A proline set within a helix marks this binding site, with a leucine about a turn away and charged side chains on either side. It belongs to a FliG C-terminal domain-containing protein from Bacillota, named for the flagellar motor switch protein, and the binder was a 124-residue nanobody. All structures and changes in binding described here were predicted by computer, and none was measured.

Target sequence: MVYLEQITFGGVCMGSSVRKTSDKIKKLLKDTIDVNPSIECKEVIPQIALETLRSKKTKGYFADKDFAVLAGGGFACFKKAKEIGIDKFLQEYNIQYEKLTVIEVQKIIESILDNIVDEDGEIDSVLILAAFKSAMTSMILNKFEDPAEFLNVFCEKFISMIIREDANEALISMFKDTSAEILNNNIEKFSKNYVKKNFSEIIIKCNSGDIQINELIQKLQDVLKE

Starting nanobody: QVQLQESGGGLVQAGGSLKLSCTASGLTSPNAAIGWFRQIARKKREFVASILIGYGSINYLDSVKGRFIISRDDAKNTLYLQMNSLKPEDTAVYYCAANPRGILWTAEYDGIYWGQGTQVTVSS

Predicted complex (target, then binder):
Amino acid sequence: MVYLEQITFGGVCMGSSVRKTSDKIKKLLKDTIDVNPSIECKEVIPQIALETLRSKKTKGYFADKDFAVLAGGGFACFKKAKEIGIDKFLQEYNIQYEKLTVIEVQKIIESILDNIVDEDGEIDSVLILAAFKSAMTSMILNKFEDPAEFLNVFCEKFISMIIREDANEALISMFKDTSAEILNNNIEKFSKNYVKKNFSEIIIKCNSGDIQINELIQKLQDVLKE
Amino acid sequence: QVQLQESGGGLVQAGGSLKLSCTASGLTSPNAAIGWFRQIARKKREFVASILIGYGSINYLDSVKGRFIISRDDAKNTLYLQMNSLKPEDTAVYYCAANPRGILWTAEYDGIYWGQGTQVTVSS
Repeated sequence: MVYLEQITFGGVCMGSSVRKTSDKIKKLLKDTIDVNPSIECKEVIPQIALETLRSKKTKGYFADKDFAVLAGGGFACFKKAKEIGIDKFLQEYNIQYEKLTVIEVQKIIESILDNIVDEDGEIDSVLILAAFKSAMTSMILNKFEDPAEFLNVFCEKFISMIIREDANEALISMFKDTSAEILNNNIEKFSKNYVKKNFSEIIIKCNSGDIQINELIQKLQDVLKE
Repeated sequence: QVQLQESGGGLVQAGGSLKLSCTASGLTSPNAAIGWFRQIARKKREFVASILIGYGSINYLDSVKGRFIISRDDAKNTLYLQMNSLKPEDTAVYYCAANPRGILWTAEYDGIYWGQGTQVTVSS
């Protein structure tokens, strides 16, 4: 399944959301096959992903108000968790648990979302919301409390979902003997490396207070224009 | 500014080996690809091999796979192409190439930086 994480964390099957591959990605794949018809997915995925991340579509996702709201809201959430400790922070949402289950984590995330999104705002982007929920799940299950780690994980999930949306049809067709899980794992490996190399310094500056969250979001957009 | 300087070309008998070097400066993008193209007379530049720096992807033209080995010394900012079992059809001008955008399959992409080239001649 192409959207394995979305199926696992969102509770909604996203299988019908397969997008058509862009002309730029199609051309890159053709150029690749013309040179190396036996290329493995681990070699091609980073180049496809980089091309996806330079697209106007990706810039639109990072400029979407939903990203700014959820990045800012999640960052503030984990600033509080860091200040009082993750266990005490989680007790404010579910004081009767001794072990976090997936269901309990989902309830906590919905309560956090209710606090982030007031009555005048709604999260319209299914992809951005799914990436946020996936990042929150990872943070909560691992009992991470660092706001910088949240921003790293959110960007990693976000990038991975954008790449899958843009390139998944073509990758499945090109690598028909490779499981969707292997393709997704390669995309996630790329996304972690990309965030580390391209976003991490900016995120650290935001976490230290050298820049504010609004400036962080603008600087992430600037990296994508490069 | 990205600058590329090749060395190591020359004349070699079929079955022999050569090692090409390329020193790179000014390549600051963490997502850059660097690699080798070759040009046989009156033909377009042909992809030979590349490395996507920082992501570990190494790629070869099928016809050179197993005979050519691309590698990079990060400390020296130097790219290498070890060419083994050379054939007369490998005769070409070899160019070092870099693209900060991370794609390097064809010479037709915008933004590729090129070295001046080094001649490799394989005699039968």

Residues are numbered sequentially along each chain, not by an antibody scheme. In the starting model, the nanobody's CDR2 lay against that proline, target P46, and nearby helical residues. CDR1 reached target K197 and N198, while CDR3 stretched from target L28 and D31 to R54. Each trial altered the nanobody and was compared with the baseline, the best design up to that point.

The first trial was S57->T, at a CDR2 serine resting against target E43. The calculation favored it, and it entered the baseline. The threonine kept the E43 contact, and framework L61 now met target V35. Threonine retains a hydroxyl while adding a branch that may have steadied the loop, although the local contacts do not explain the gain.

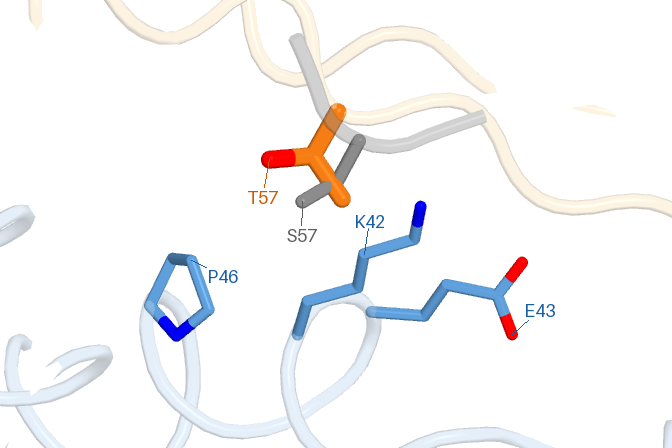
S57->T beside target K42, E43 and P46, with the old side chain in gray, the new one in orange and target residues in blue. These views use one predicted model apiece and draw its polar contacts as dashes; the text counts only contacts that most of the models share.

Next came I58->T/W105->L. In CDR2, I58 only grazed target E43, whereas W105 in CDR3 covered target L28, D31, T32, V35, I39 and Q47 and hydrogen-bonded to T32 and Q47. The pair was favored by the calculation, and both changes were carried forward. L105 touched just L28, D31 and T32, but the backbone of T58 now hydrogen-bonded to E43. Nanobody T57 also reached target P46, and nanobody N59 bonded to target N36 and lay against I39. A smaller residue at 105 may have let CDR2 settle closer, though neither change can be credited separately.

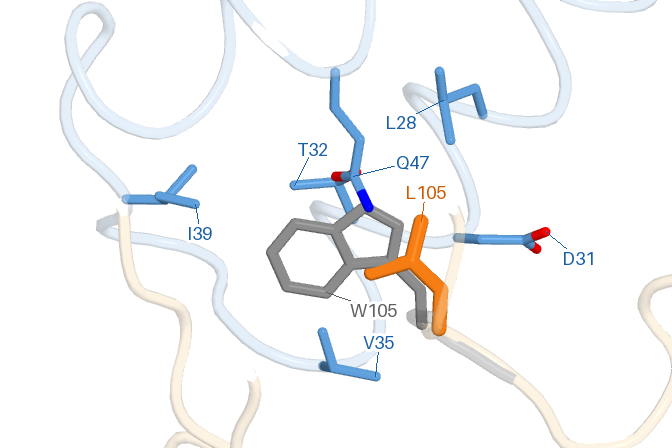
W105->L among target L28, D31, T32, V35, I39 and Q47.

L52->F/Y55->L exchanged aliphatic and aromatic character within CDR2. L52 had rested on target P46 and L50, and Y55 on P46, F190, N193 and Y194. The calculation strongly disfavored the exchange, and no reliable pose emerged. A ring at 52 might have crowded the helix, or leucine at 55 might have covered too little of the aromatic patch.

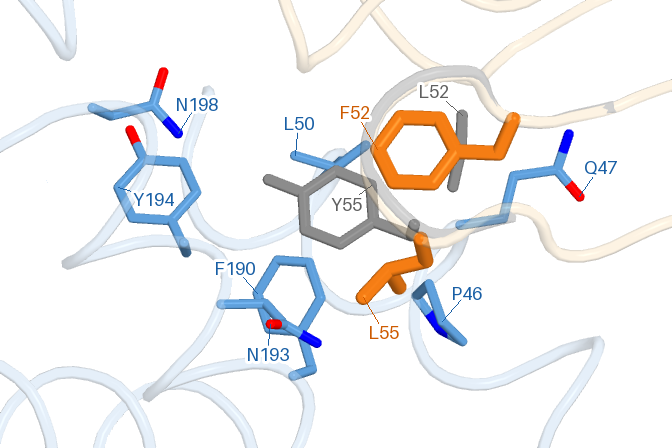
L52->F/Y55->L laid onto the baseline pose, near target P46, L50, F190 and Y194.

R101->E reversed a charge in CDR3. The arginine lay against target R54 and hydrogen-bonded to it through the backbone, despite their like charges. This change was heavily disfavored, leaving the nanobody without a dependable placement. Charge alone would have suggested a gain, so the arginine may have mattered more for its packing or for the shape of the loop.

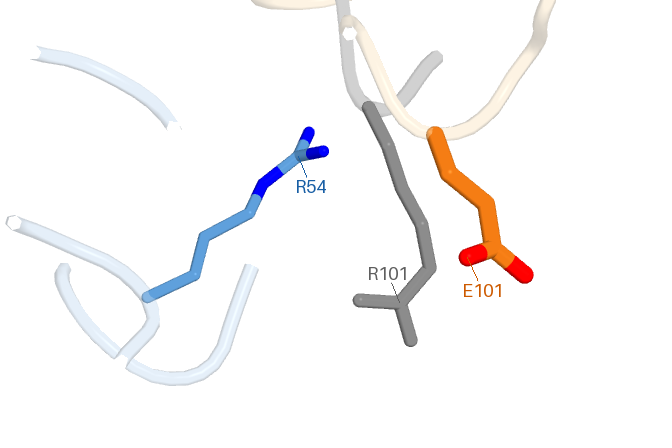
R101->E next to target R54.

I103->Y replaced the CDR3 isoleucine that touched target L28. The calculation disfavored it by a wide margin. The tyrosine no longer met L28 and merely brushed Q47 and R54, while nanobody G102 lost its backbone hydrogen bond to target Q47. The isoleucine probably suited a small nonpolar spot that the longer ring could not occupy in the same way.

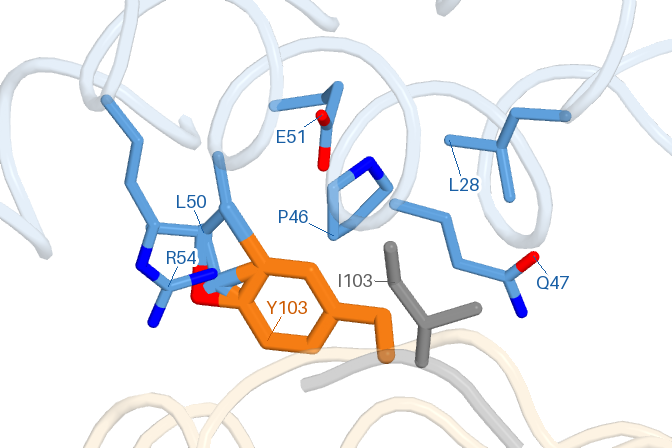
I103->Y with target L28, Q47, E51 and R54.

In L52->G/L105->D, the affected leucines were those lying on target P46 and L50 and on target L28, D31 and T32, respectively. The variant was strongly disfavored and could not be positioned with confidence. Glycine removed a nonpolar side chain, and aspartate would have brought negative charge near D31. Either could have been responsible.

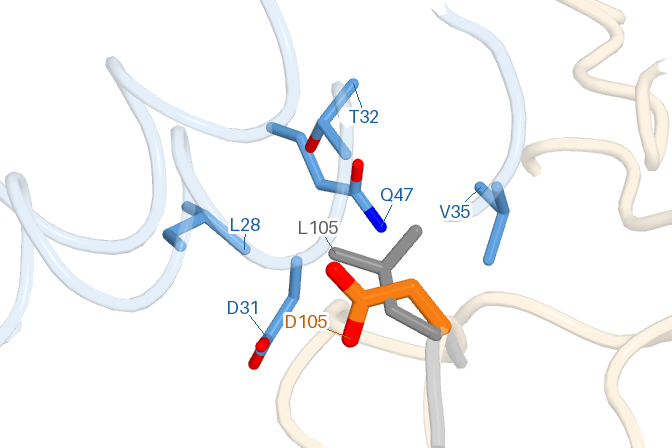
L105->D laid onto the baseline pose, near target L28, D31 and T32.

Y55->W enlarged the ring that sat against target P46, F190, N193 and Y194. The calculation disfavored the substitution. Tryptophan kept those partners and added L50, but in CDR1, P30 left target K197 and N31 lost its hydrogen bond to target N198. The extra bulk apparently gained local contact at the expense of the neighboring loop.

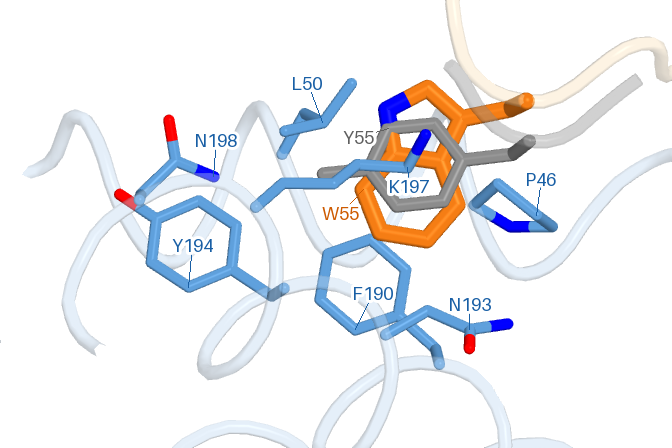
Y55->W among target P46, L50, F190, N193 and Y194.

T57->K/Y109->W altered both the threonine on target E43 and P46 and a CDR3 tyrosine that lay against target D31 and hydrogen-bonded to it. Together the changes were sharply disfavored, and the model found no convincing arrangement. Lysine might have paired with E43, but its length, or the loss of the tyrosine hydroxyl, may have outweighed any attraction.

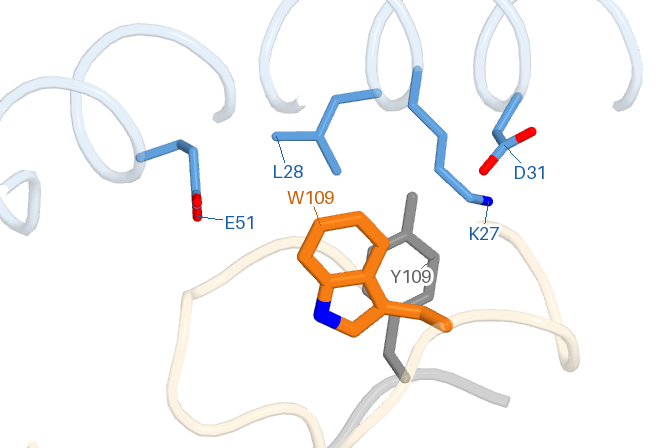
Y109->W near target K27, L28, D31 and E51.

G54->L added a side chain to a CDR2 glycine whose backbone hydrogen-bonded to target K197. It was strongly disfavored by the calculation. The leucine leaned on K197 in place of that bond, while nanobody P30 lost its contact with K197 and Y109 its packing against target D31. Glycine probably allowed a close approach or a backbone turn that leucine hindered.

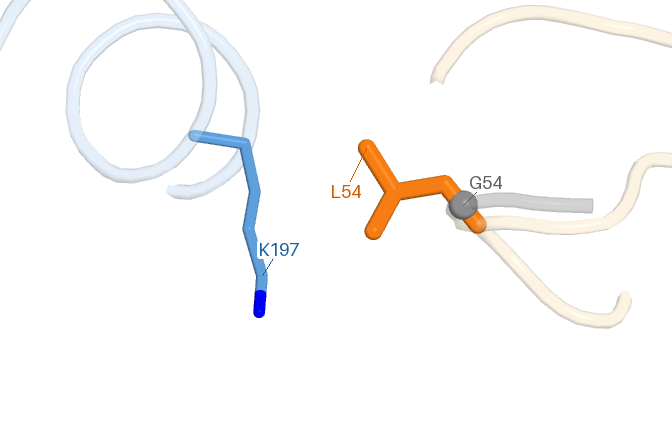
G54->L beside target K197.

Y109->E changed the tyrosine at target D31 on its own. The calculation weighed heavily against it and gave no trustworthy pose. Glutamate lacks both the ring and the hydroxyl donor, and would be expected to repel the aspartate.

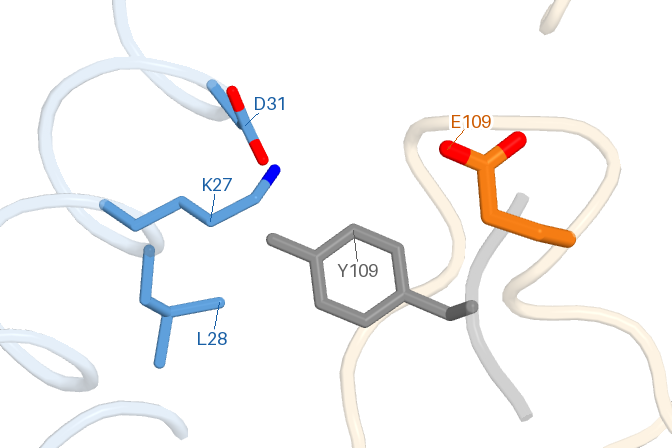
Y109->E near target K27, L28 and D31.

L105->R put a positive charge where leucine touched target L28, D31 and T32. The result was strongly disfavored. Arginine contacted D31 and hydrogen-bonded to T32, but lost L28 and formed no salt bridge. The CDR2 contacts from T57 to target P46, T58 to E43 and N59 to I39 also disappeared. These had first appeared alongside L105, which suggests that a compact nonpolar residue here helped seat the other loop.

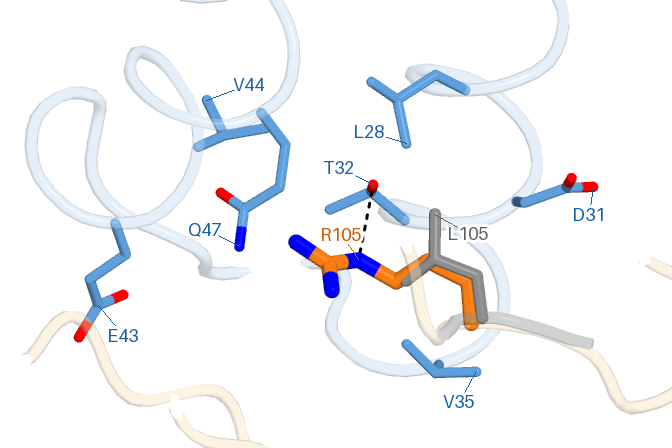
L105->R with target L28, D31, T32 and E43.

Y109->K offered an opposite charge to target D31, the tyrosine's hydrogen-bond partner. The calculation disfavored this greatly, and the placement was uncertain. Since neither charge could stand in for tyrosine, the position seemed to need the ring and hydroxyl more than any electrostatic pairing.

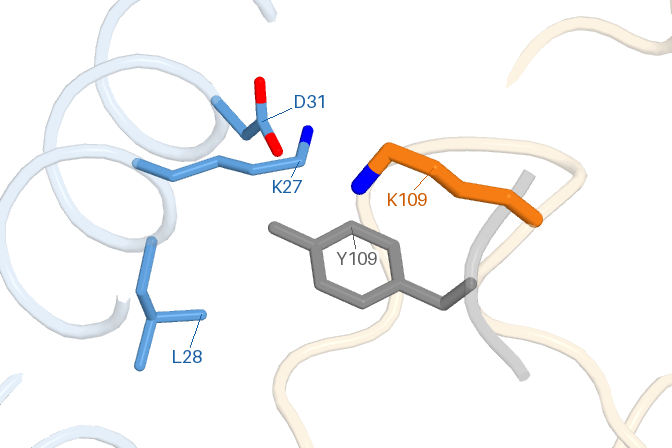
Y109->K laid onto the baseline pose, near target K27, L28 and D31.

P30->S replaced the CDR1 proline resting on target K197 and was disfavored by the calculation. Serine scarcely reached K197, nanobody N31 lost its bond to target N198, and R101 no longer packed against target R54. Proline likely supplied both a nonpolar face for the lysine's stem and the rigidity to position N31.

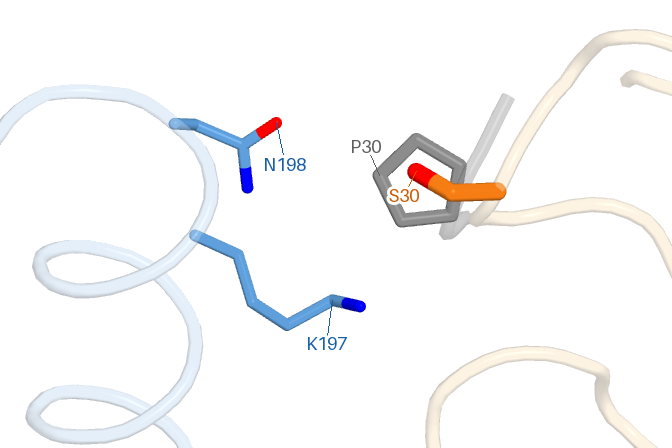
P30->S beside target K197 and N198.

T57->I/I103->D changed the residues that met target E43 and P46 in CDR2 and target L28 in CDR3. This combination was disfavored by a large margin. I57 kept only E43, and D103 traded L28 for a salt bridge with target K24, close to the like charge of E51. Nanobody T106 gained contact with target K27, L28 and D31, but T58 and Y109 lost their hydrogen bonds to E43 and D31, and N59 left I39. The interface appeared to have shifted, for which neither change can be singled out.

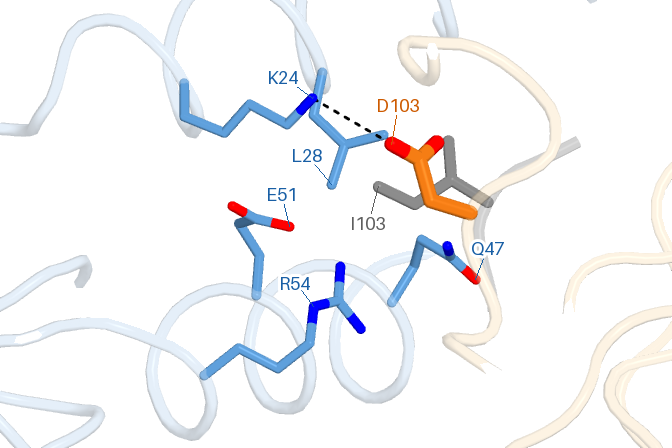
I103->D among target K24, L28, Q47, E51 and R54.

L105->F/A107->S combined a ring in place of the leucine on target L28, D31 and T32 with a change at an alanine that had no steady target contact. The calculation strongly disfavored the pair, and no credible pose resulted. Phenylalanine may have been awkward here, but the larger tryptophan had been accommodated earlier, and the serine could have disturbed the loop.

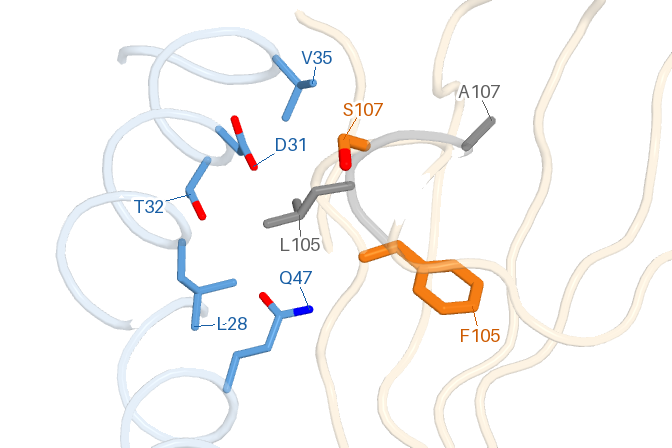
L105->F/A107->S laid onto the baseline pose, near target L28, D31, T32 and V35.

R101->D set a short acid in place of the arginine that packed against target R54 and bonded to it through the backbone. It was heavily disfavored. Aspartate preserved both interactions and added a salt bridge to R54, yet nanobody T58 and G102 lost their backbone bonds to target E43 and Q47, and N59 left I39. Taken with the glutamate result, this suggests that arginine supported the wider fit in a way that neither acid could.

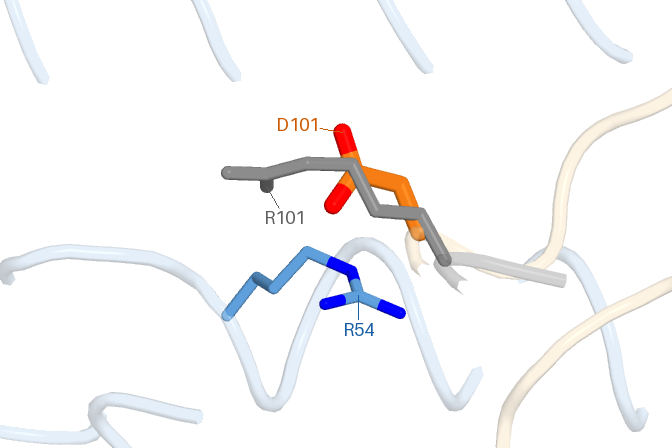
R101->D next to target R54.

The best design overall came from the second trial and carried S57->T/I58->T/W105->L. The calculation favored it strongly over the start, and its interface was predicted with confidence.

Final nanobody: QVQLQESGGGLVQAGGSLKLSCTASGLTSPNAAIGWFRQIARKKREFVASILIGYGTTNYLDSVKGRFIISRDDAKNTLYLQMNSLKPEDTAVYYCAANPRGILLTAEYDGIYWGQGTQVTVSS

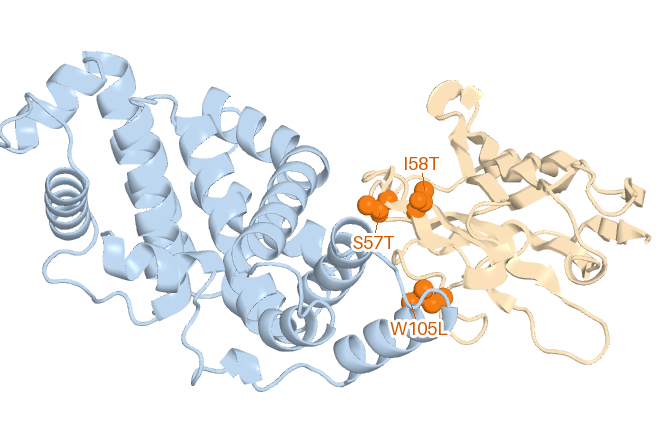
The final complex, with the target in pale blue, the nanobody in pale orange and the side chains that differ from the start as orange spheres.

For this target, the predictions favor a binder with compact nonpolar side chains, I103 and L105, against target L28, and a tyrosine at 109 to pack against and hydrogen-bond to target D31. In CDR2 they favor L52 on target P46 and L50, Y55 on the F190 and Y194 patch, and threonines at 57 and 58 along E43. Nanobody P30 and G54 suit target K197, with N31 bonding to N198, and arginine is preferred to an acid at 101 despite facing target R54. Nanobody F47 and residues 59 to 62 and 65 complete the modelled interface along target V35 to I39, although these were never varied. The changes to avoid are added bulk at 54, 55 or 103, and charges at 101, 105 or 109 introduced simply to complement a neighbor. In these models, a new local contact often came at the cost of packing and hydrogen bonds elsewhere.